Biochemist: How does a minibinder grip a surface where acids, bases and greasy side chains sit side by side? Covering the grease risks burying a charge without a partner. Our target is a bacterial cupin.

Target sequence: MGEIQLPPIVNLKDIEFTLQQQGEHYEAQSAKLGKRLGSRKLGSQLVIVPPGKKAWPYHAHFVNEEMFFILAGQGMIRMHDKEYLLSSGDLISIPPGPEYAHQIVNASQDEDLTYLAISTMEEPDIILYPDYNRISVIAGTPPGGESEGRTLHFTTSLDNHQEDWQGDE

Starting binder: MLKFLGFTERELGKMPKEQVEKMIRNHKNMIKLYEKELRDDKELTEEYRAFARRFIRELKEDIKILERVAKKL

Backbone model:
Amino acid sequence: MGEIQLPPIVNLKDIEFTLQQQGEHYEAQSAKLGKRLGSRKLGSQLVIVPPGKKAWPYHAHFVNEEMFFILAGQGMIRMHDKEYLLSSGDLISIPPGPEYAHQIVNASQDEDLTYLAISTMEEPDIILYPDYNRISVIAGTPPGGESEGRTLHFTTSLDNHQEDWQGDE
Amino acid sequence: MLKFLGFTERELGKMPKEQVEKMIRNHKNMIKLYEKELRDDKELTEEYRAFARRFIRELKEDIKILERVAKKL
């Protein structure tokens, strides 16, 4: 019996999901696909958002670029102070930068929103959360990467600005 | 014209009634989402709260148009 090696091919119907939840407003099932597929510079994730929920806060990456492909359901993306309808077949590009903050929300009362998220896998990265005036720095592994190998994950309020150091008199 | 979905009343009048009624339900659900978030999440910035209140108003305006059209279908 030889070593079993999976091909770099997966059908989305065969994927095992992990539930993620935070409070009453954030809920999704997600499946990270990059390790299974052996990808090296791209991450990918299948996301299912139930009615009335969202998966992540409004946020921007300073380093990593994202793309989303809507597979099923009806969503809304908030971006550039506007709201855009998302439907099956839509492809969305999110360049890096604080001006590209975005959030996908399930706009349907009764249908799941399903989409594929693809990103670069660079570290370190900076993530801005404008709705909460918060910033995160992640290093050692990319955002969404393994906790093993993480050398920094620090989140703070932008209201906590400090000088680089204090001088003595 | 709807603020969120961009359809004119003429375009809406050509749709099946069931489709317009689904739009109404989805608009109402989104209003509930944002209203609940504004009540529950005390850490949101005032800029976000202003956006959410504006969007709620626009969704309510859309519902008035949608309900008027749905009665004619």
């Amino acid at each position: 019996m030889g070593e079993i090696q999976l091909p770099p091919i997966v059908n989305l119907k065969d994927i095992e999901f992990t539930l993620q939840q935070q409070g009453e407003h954030y809920e999704a099932q997600s499946a990270k696909l990059g390790k299974r597929l052996g990808s090296r510079k791209l991450g990918s994730q299948l996301v299912i958002v139930p009615p009335g929920k969202k998966a992540w806060p409004y946020h921007a990456h300073f380093v990593n670029e994202e793309m989303f492909f809507i597979l099923a359901g009806q969503g809304m993306i908030r971006m550039h102070d506007k709201e855009y309808l998302l439907s099956s077949g839509d492809l969305i590009s999110i360049p890096p930068g604080p001006e590209y903050a975005h959030q996908i929300v399930n706009a349907s009362q009764d249908e799941d929103l399903t989409y594929l998220a693809i990103s670069t896998m660079e570290e370190p990265d900076i993530i801005l959360y404008p709705d909460y005036n918060r910033i995160s720095v992640i290093a050692g592994t990319p955002p969404g990467g393994e906790s093993e190998g993480r050398t920094l994950h620090f989140t703070t309020s932008l209201d906590n600005h400090q000088e680089d150091w204090q001088g003595d008199e | 014209m709807l603020k969120f979905l961009g359809f004119t009343e003429r375009e809406l009048g050509k749709m099946p009634k069931e489709q317009v009624e689904k739009m109404i339900r989805n608009h109402k659900n989104m209003i509930k989402l944002y209203e609940k978030e504004l009540r529950d999440d005390k850490e949101l910035t005032e800029e976000y709260r202003a956006f959410a209140r504006r969007f709620i108003r626009e969704l309510k305006e859309d519902i008035k148009i949608l309900e008027r059209v749905a009665k004619k279908l």

Structural biologist: Every complex we discuss is a computed model, so the binding outcomes are predictions rather than measurements.

Biochemist: Binder Phe4 rests on target Met76 and Glu83, and Leu5 on target Leu85. What's F4H+L5A likely to do to binding?

Structural biologist: Likely diminish it. No reliable pose emerges; losing two greasy contacts together may be responsible.

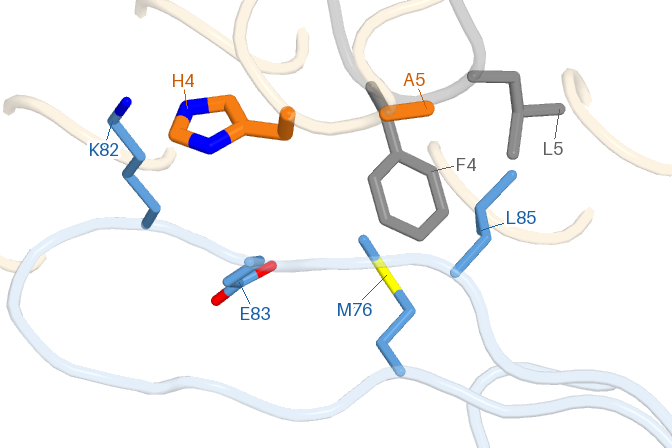
F4H+L5A near target Met76, Glu83 and Leu85, with old side chains gray, new ones orange and target residues blue. The close-ups each come from a single predicted structure, whose polar contacts are dashed; the text counts only contacts that most of the models share.

Biochemist: Binder Arg25 grazes target Gln109 and Asp110; Phe55 covers target Met76 and Glu83. Does R25K+F55Y reduce binding?

Structural biologist: Yes, sharply, in the prediction. The placement is uncertain, though burying a hydroxyl could be costly.

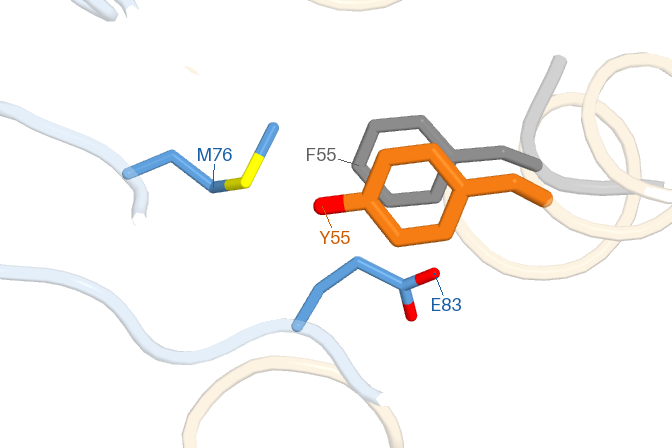
F55Y near target Met76 and Glu83.

Biochemist: Binder Leu44 touches target Tyr132; Arg54 pairs with target Glu83. Would dropping L44Q+R54I mean missing a better binder?

Structural biologist: No, predicted binding declines steeply, with no dependable pose. Isoleucine cannot make that salt bridge, which may matter.

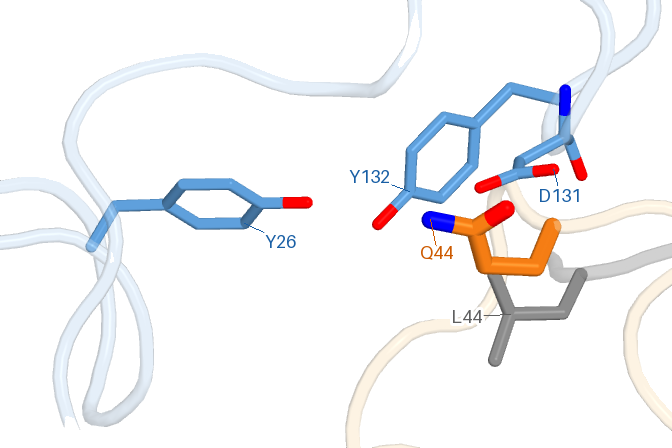
L44Q overlaid on the earlier pose, near target Asp131 and Tyr132.

Biochemist: Binder Glu37 and Glu43 pair with target Lys54 and Arg134, respectively. Adding the Phe4 and Leu44 sites, is binding diminished in F4M+E37S+E43K+L44R?

Structural biologist: Yes, greatly, the model says. It cannot place the binder, perhaps because two acids give way and two bases arrive near target Arg134.

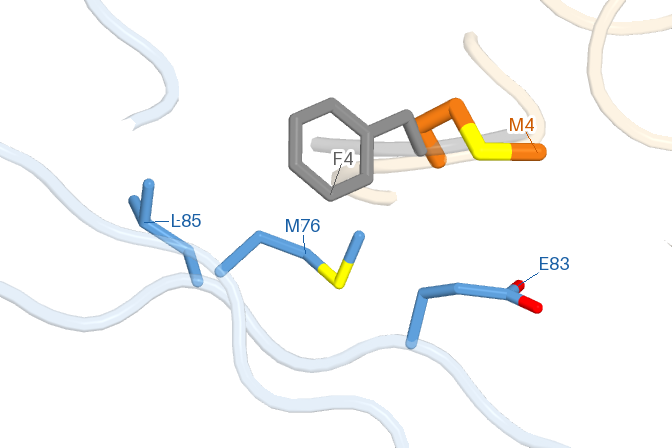
F4M overlaid on the earlier pose, near target Met76, Glu83 and Leu85.

Biochemist: Binder Glu43 also leans on target Tyr132. What's E43D likely to do?

Structural biologist: Likely nothing. The shorter acid keeps both contacts, so its reach seems sufficient. The starting design remains the current lead.

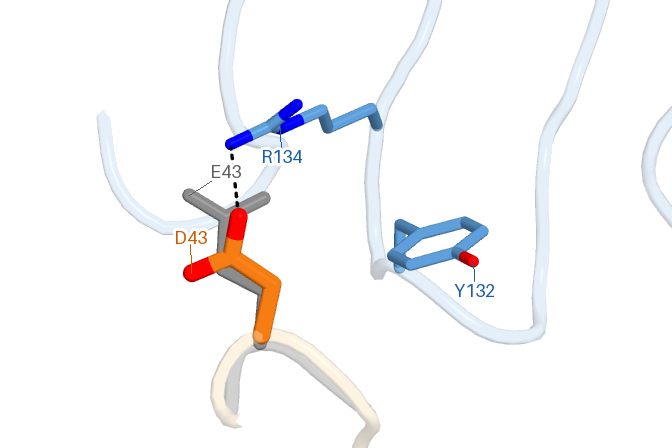
E43D near target Tyr132 and Arg134.

Biochemist: Binder Tyr34 touches target Met76, and Lys36 meets target Glu24 and His25. With Glu37 and Leu44 changing too, does Y34V+K36H+E37D+L44Y reduce binding?

Structural biologist: Yes, a large drop is predicted. With four changes and no trustworthy pose, the cause is unclear.

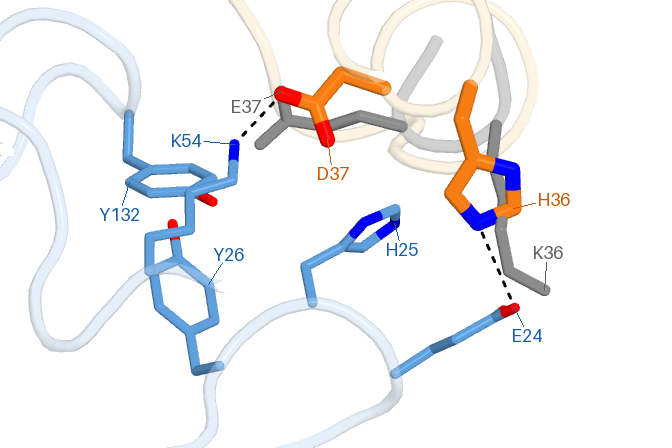
K36H and E37D near target Glu24, His25 and Lys54.

Biochemist: Binder Met30 lies against target Met76 and Ala107, and Glu43 against target Arg134. Would skipping M30I+E43K mean missing a better binder?

Structural biologist: No, computed binding declines. The pose is unresolved, but lysine might repel that arginine.

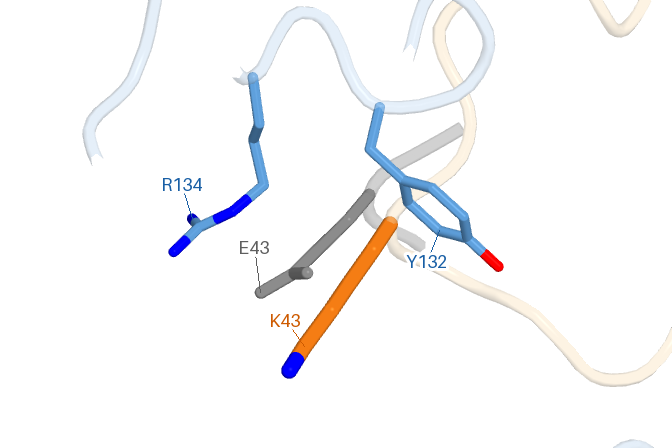
E43K near target Tyr132 and Arg134.

Biochemist: Binder Asn29 touches target Gln109, and Leu5 target Leu85. Is binding diminished in L5A+N29Q?

Structural biologist: No, it is predicted to be greatly enhanced, making this the current lead. Both contacts persist, and binder Asn26 gains target Ala107. Those small differences hardly explain the gain, and neither change is isolated.

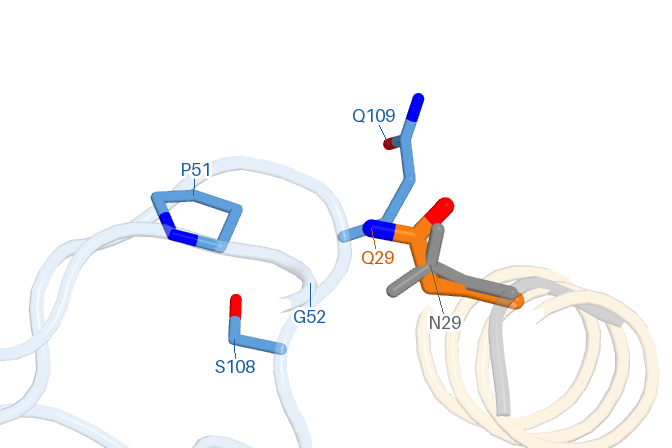
N29Q near target Ser108 and Gln109.

Biochemist: Binder Phe4 now spans target Met76, Glu83, Tyr84 and Leu85; Gly6 has no steady partner. What's F4H+G6Q likely to do?

Structural biologist: Likely diminish binding severely. No convincing pose forms; this lead may depend on phenylalanine's broad coverage.

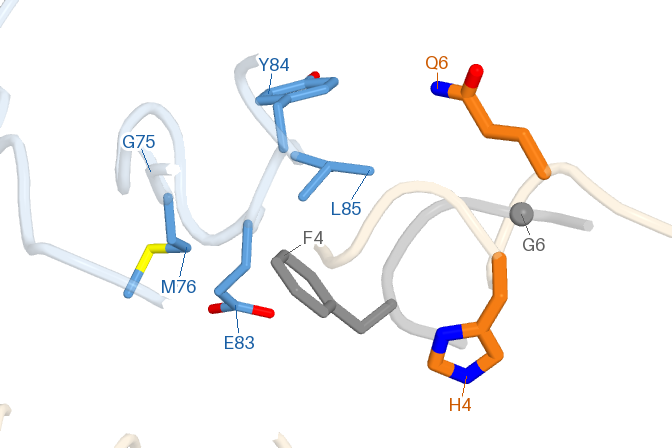
F4H+G6Q overlaid on the earlier pose, near target Met76, Glu83, Tyr84 and Leu85.

Biochemist: Binder Met30 touches target Ala107; Phe51 covers target Arg78 and Glu83. Does M30R+F51N reduce binding?

Structural biologist: Yes, heavily, by prediction. Arg30 pairs with target Glu83 but approaches target Arg78, Asn51 only brushes target Asp81, and binder Phe4 loses most of its packing. One salt bridge apparently cannot repay that.

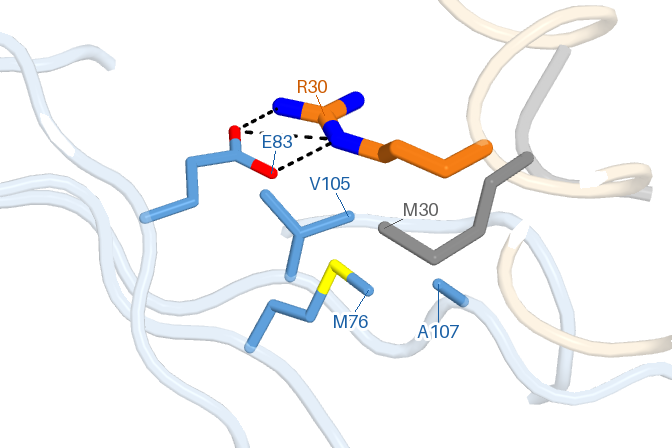
M30R near target Met76, Glu83, Val105 and Ala107.

Biochemist: Take that binder ring over target Arg78 and Glu83 alone. Would dropping F51E mean missing a better binder?

Structural biologist: No, modelled binding collapses, leaving no credible pose. Plausibly the new acid is repelled by Glu83.

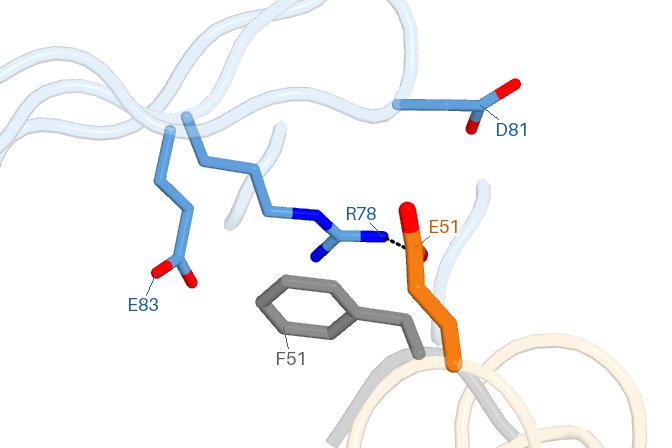
F51E near target Arg78, Asp81 and Glu83.

Biochemist: Binder Leu33 touches target Gly52, Phe4 keeps its broad patch, and Gly6 and Leu59 lack steady partners. Is binding diminished in F4H+G6Q+L33I+L59Y?

Structural biologist: No, the prediction is enhanced binding, so this becomes the current lead. His4 and Ala5 hydrogen-bond to the backbone of target Glu83, and Gln6 to that of target Leu85. Ile33 adds target Val105, while Tyr59 covers target Met76 and hydrogen-bonds to Glu83. Since F4H+G6Q alone fared badly, the other pair makes the difference, perhaps because Tyr59 takes over Met76 from Phe4.

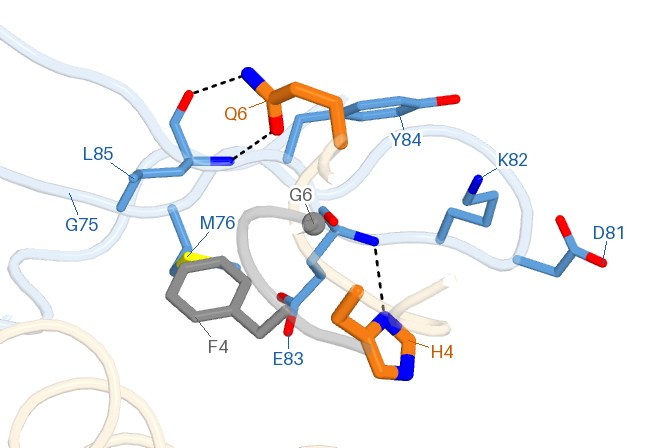
F4H and G6Q near target Lys82, Glu83, Tyr84 and Leu85.

Biochemist: Binder Tyr34 and Tyr59 now both hydrogen-bond to target Glu83. What's Y34L+Y59Q likely to do?

Structural biologist: Likely diminish binding drastically. The pose is undetermined; removing both phenols may leave that acid poorly satisfied.

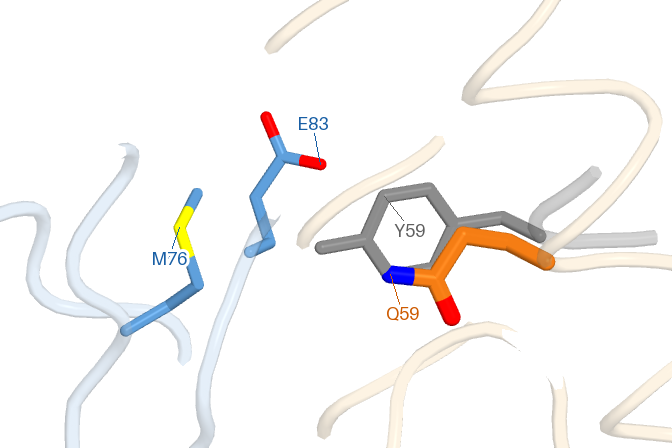
Y59Q near target Met76 and Glu83.

Biochemist: In this lead, binder Phe51 touches target Arg78 and Asp81. Does F51E reduce binding here?

Structural biologist: No, it increases predicted binding and gives us the current lead. Glu51 just skims target His80 and Asp81, while binder Tyr48 picks up target Arg78. This position no longer contacts target Glu83, which may explain the new tolerance, though hardly the gain.

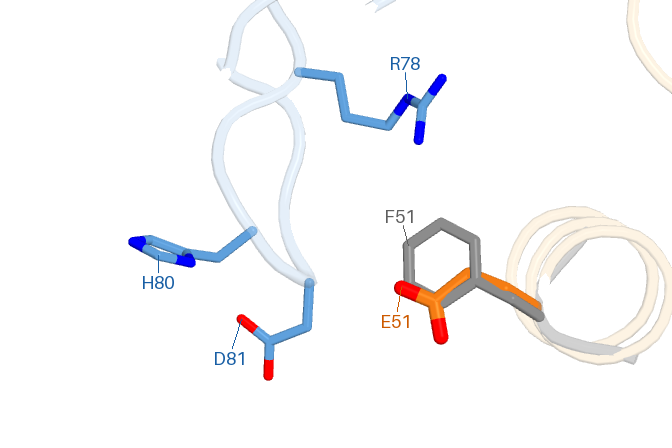
F51E near target Arg78, His80 and Asp81.

Biochemist: Binder Leu44 still touches target Tyr132, and Glu51 contacts little. Would omitting L44Q+E51M mean missing a better binder?

Structural biologist: Yes, it is expected to bind better, and becomes the current lead. Gln44 reaches target Asp131 as well as Tyr132, and Met51 lies against target Arg78. Either added contact could help.

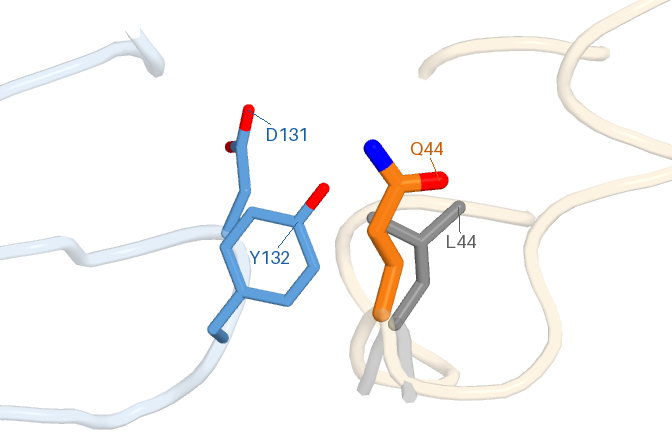
L44Q near target Asp131 and Tyr132.

Biochemist: Binder Tyr34 retains its hydrogen bond to target Glu83. Is binding diminished in Y34R?

Structural biologist: Yes, diminished in the model. Arg34 pairs with Glu83 but sits near target Lys54 and Arg78, and binder Arg54 loses its salt bridge. A neutral donor probably suits these mixed charges better.

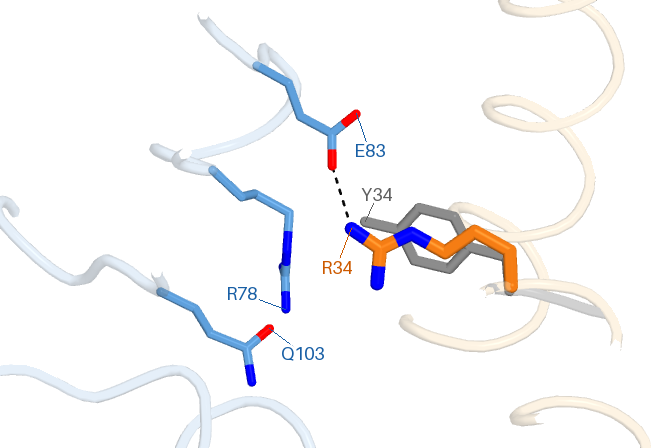
Y34R near target Arg78, Glu83 and Gln103.

Biochemist: In the current lead, binder Arg54 pairs with target Asp81. What's R54A likely to do?

Structural biologist: Likely diminish binding greatly. Alanine holds no steady contact, and hydrogen bonds from binder Ala5 and Asn26 vanish too, suggesting the salt bridge steadies the wider interface.

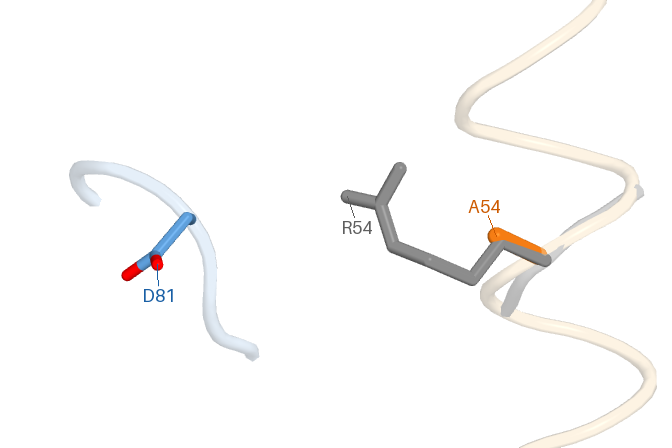
R54A near target Asp81.

Biochemist: Binder Glu43 rests on target Tyr132, and Met51 on target Arg78. Does E43P+M51A reduce binding?

Structural biologist: Yes, the computed loss is large. Neither replacement keeps a steady contact, and binder Gln6 and Asp41 lose hydrogen bonds. Proline may distort the loop, but alanine's short reach could also contribute.

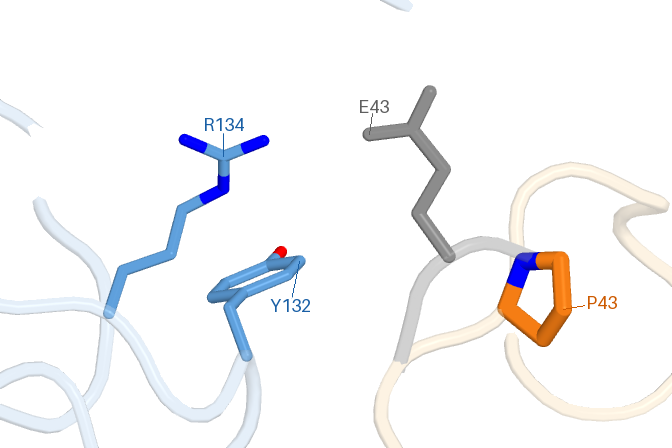
E43P near target Tyr132 and Arg134.

Biochemist: Which design comes out best?

Structural biologist: The current lead, carrying F4H+L5A+G6Q+N29Q+L33I+L44Q+F51M+L59Y. Its interface is confidently modelled, and it is predicted to bind far better than the start.

Its sequence: MLKHAQFTERELGKMPKEQVEKMIRNHKQMIKIYEKELRDDKEQTEEYRAMARRFIREYKEDIKILERVAKKL

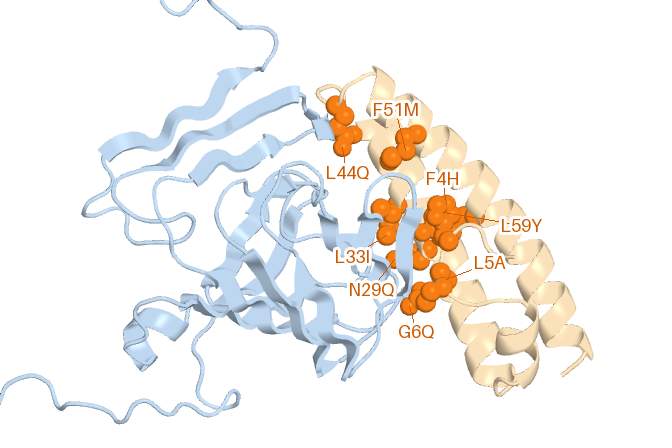
The whole final complex, with the target pale blue, the binder pale orange and changed side chains as orange spheres.

Biochemist: So what does this target want?

Structural biologist: The predictions favor neutral donors, binder Tyr34 and Tyr59, around target Glu83, and a base, binder Arg54, opposite target Asp81. Binder residues 4 to 6 hydrogen-bond along the exposed strand backbone, though His4 and Gln6 are favored only alongside Ile33 and Tyr59.

Nonpolar binder Met30 and Ile33 cover the patch around target Val105, while Met51 and Phe55 lie against target Arg78. At the edges, binder Gln29 meets target Gln109, Glu37 pairs with target Lys54, and a polar loop with Asp41, Glu43 and Gln44 holds target Tyr132.

The predictions argue against arginine at binder position 34 and against shortening Arg54. Combinations putting arginine at 30, or lysine or proline at 43, also fare poorly. Position 51 depends on its surroundings: the same glutamate lowers predicted binding in one lead and raises it in another.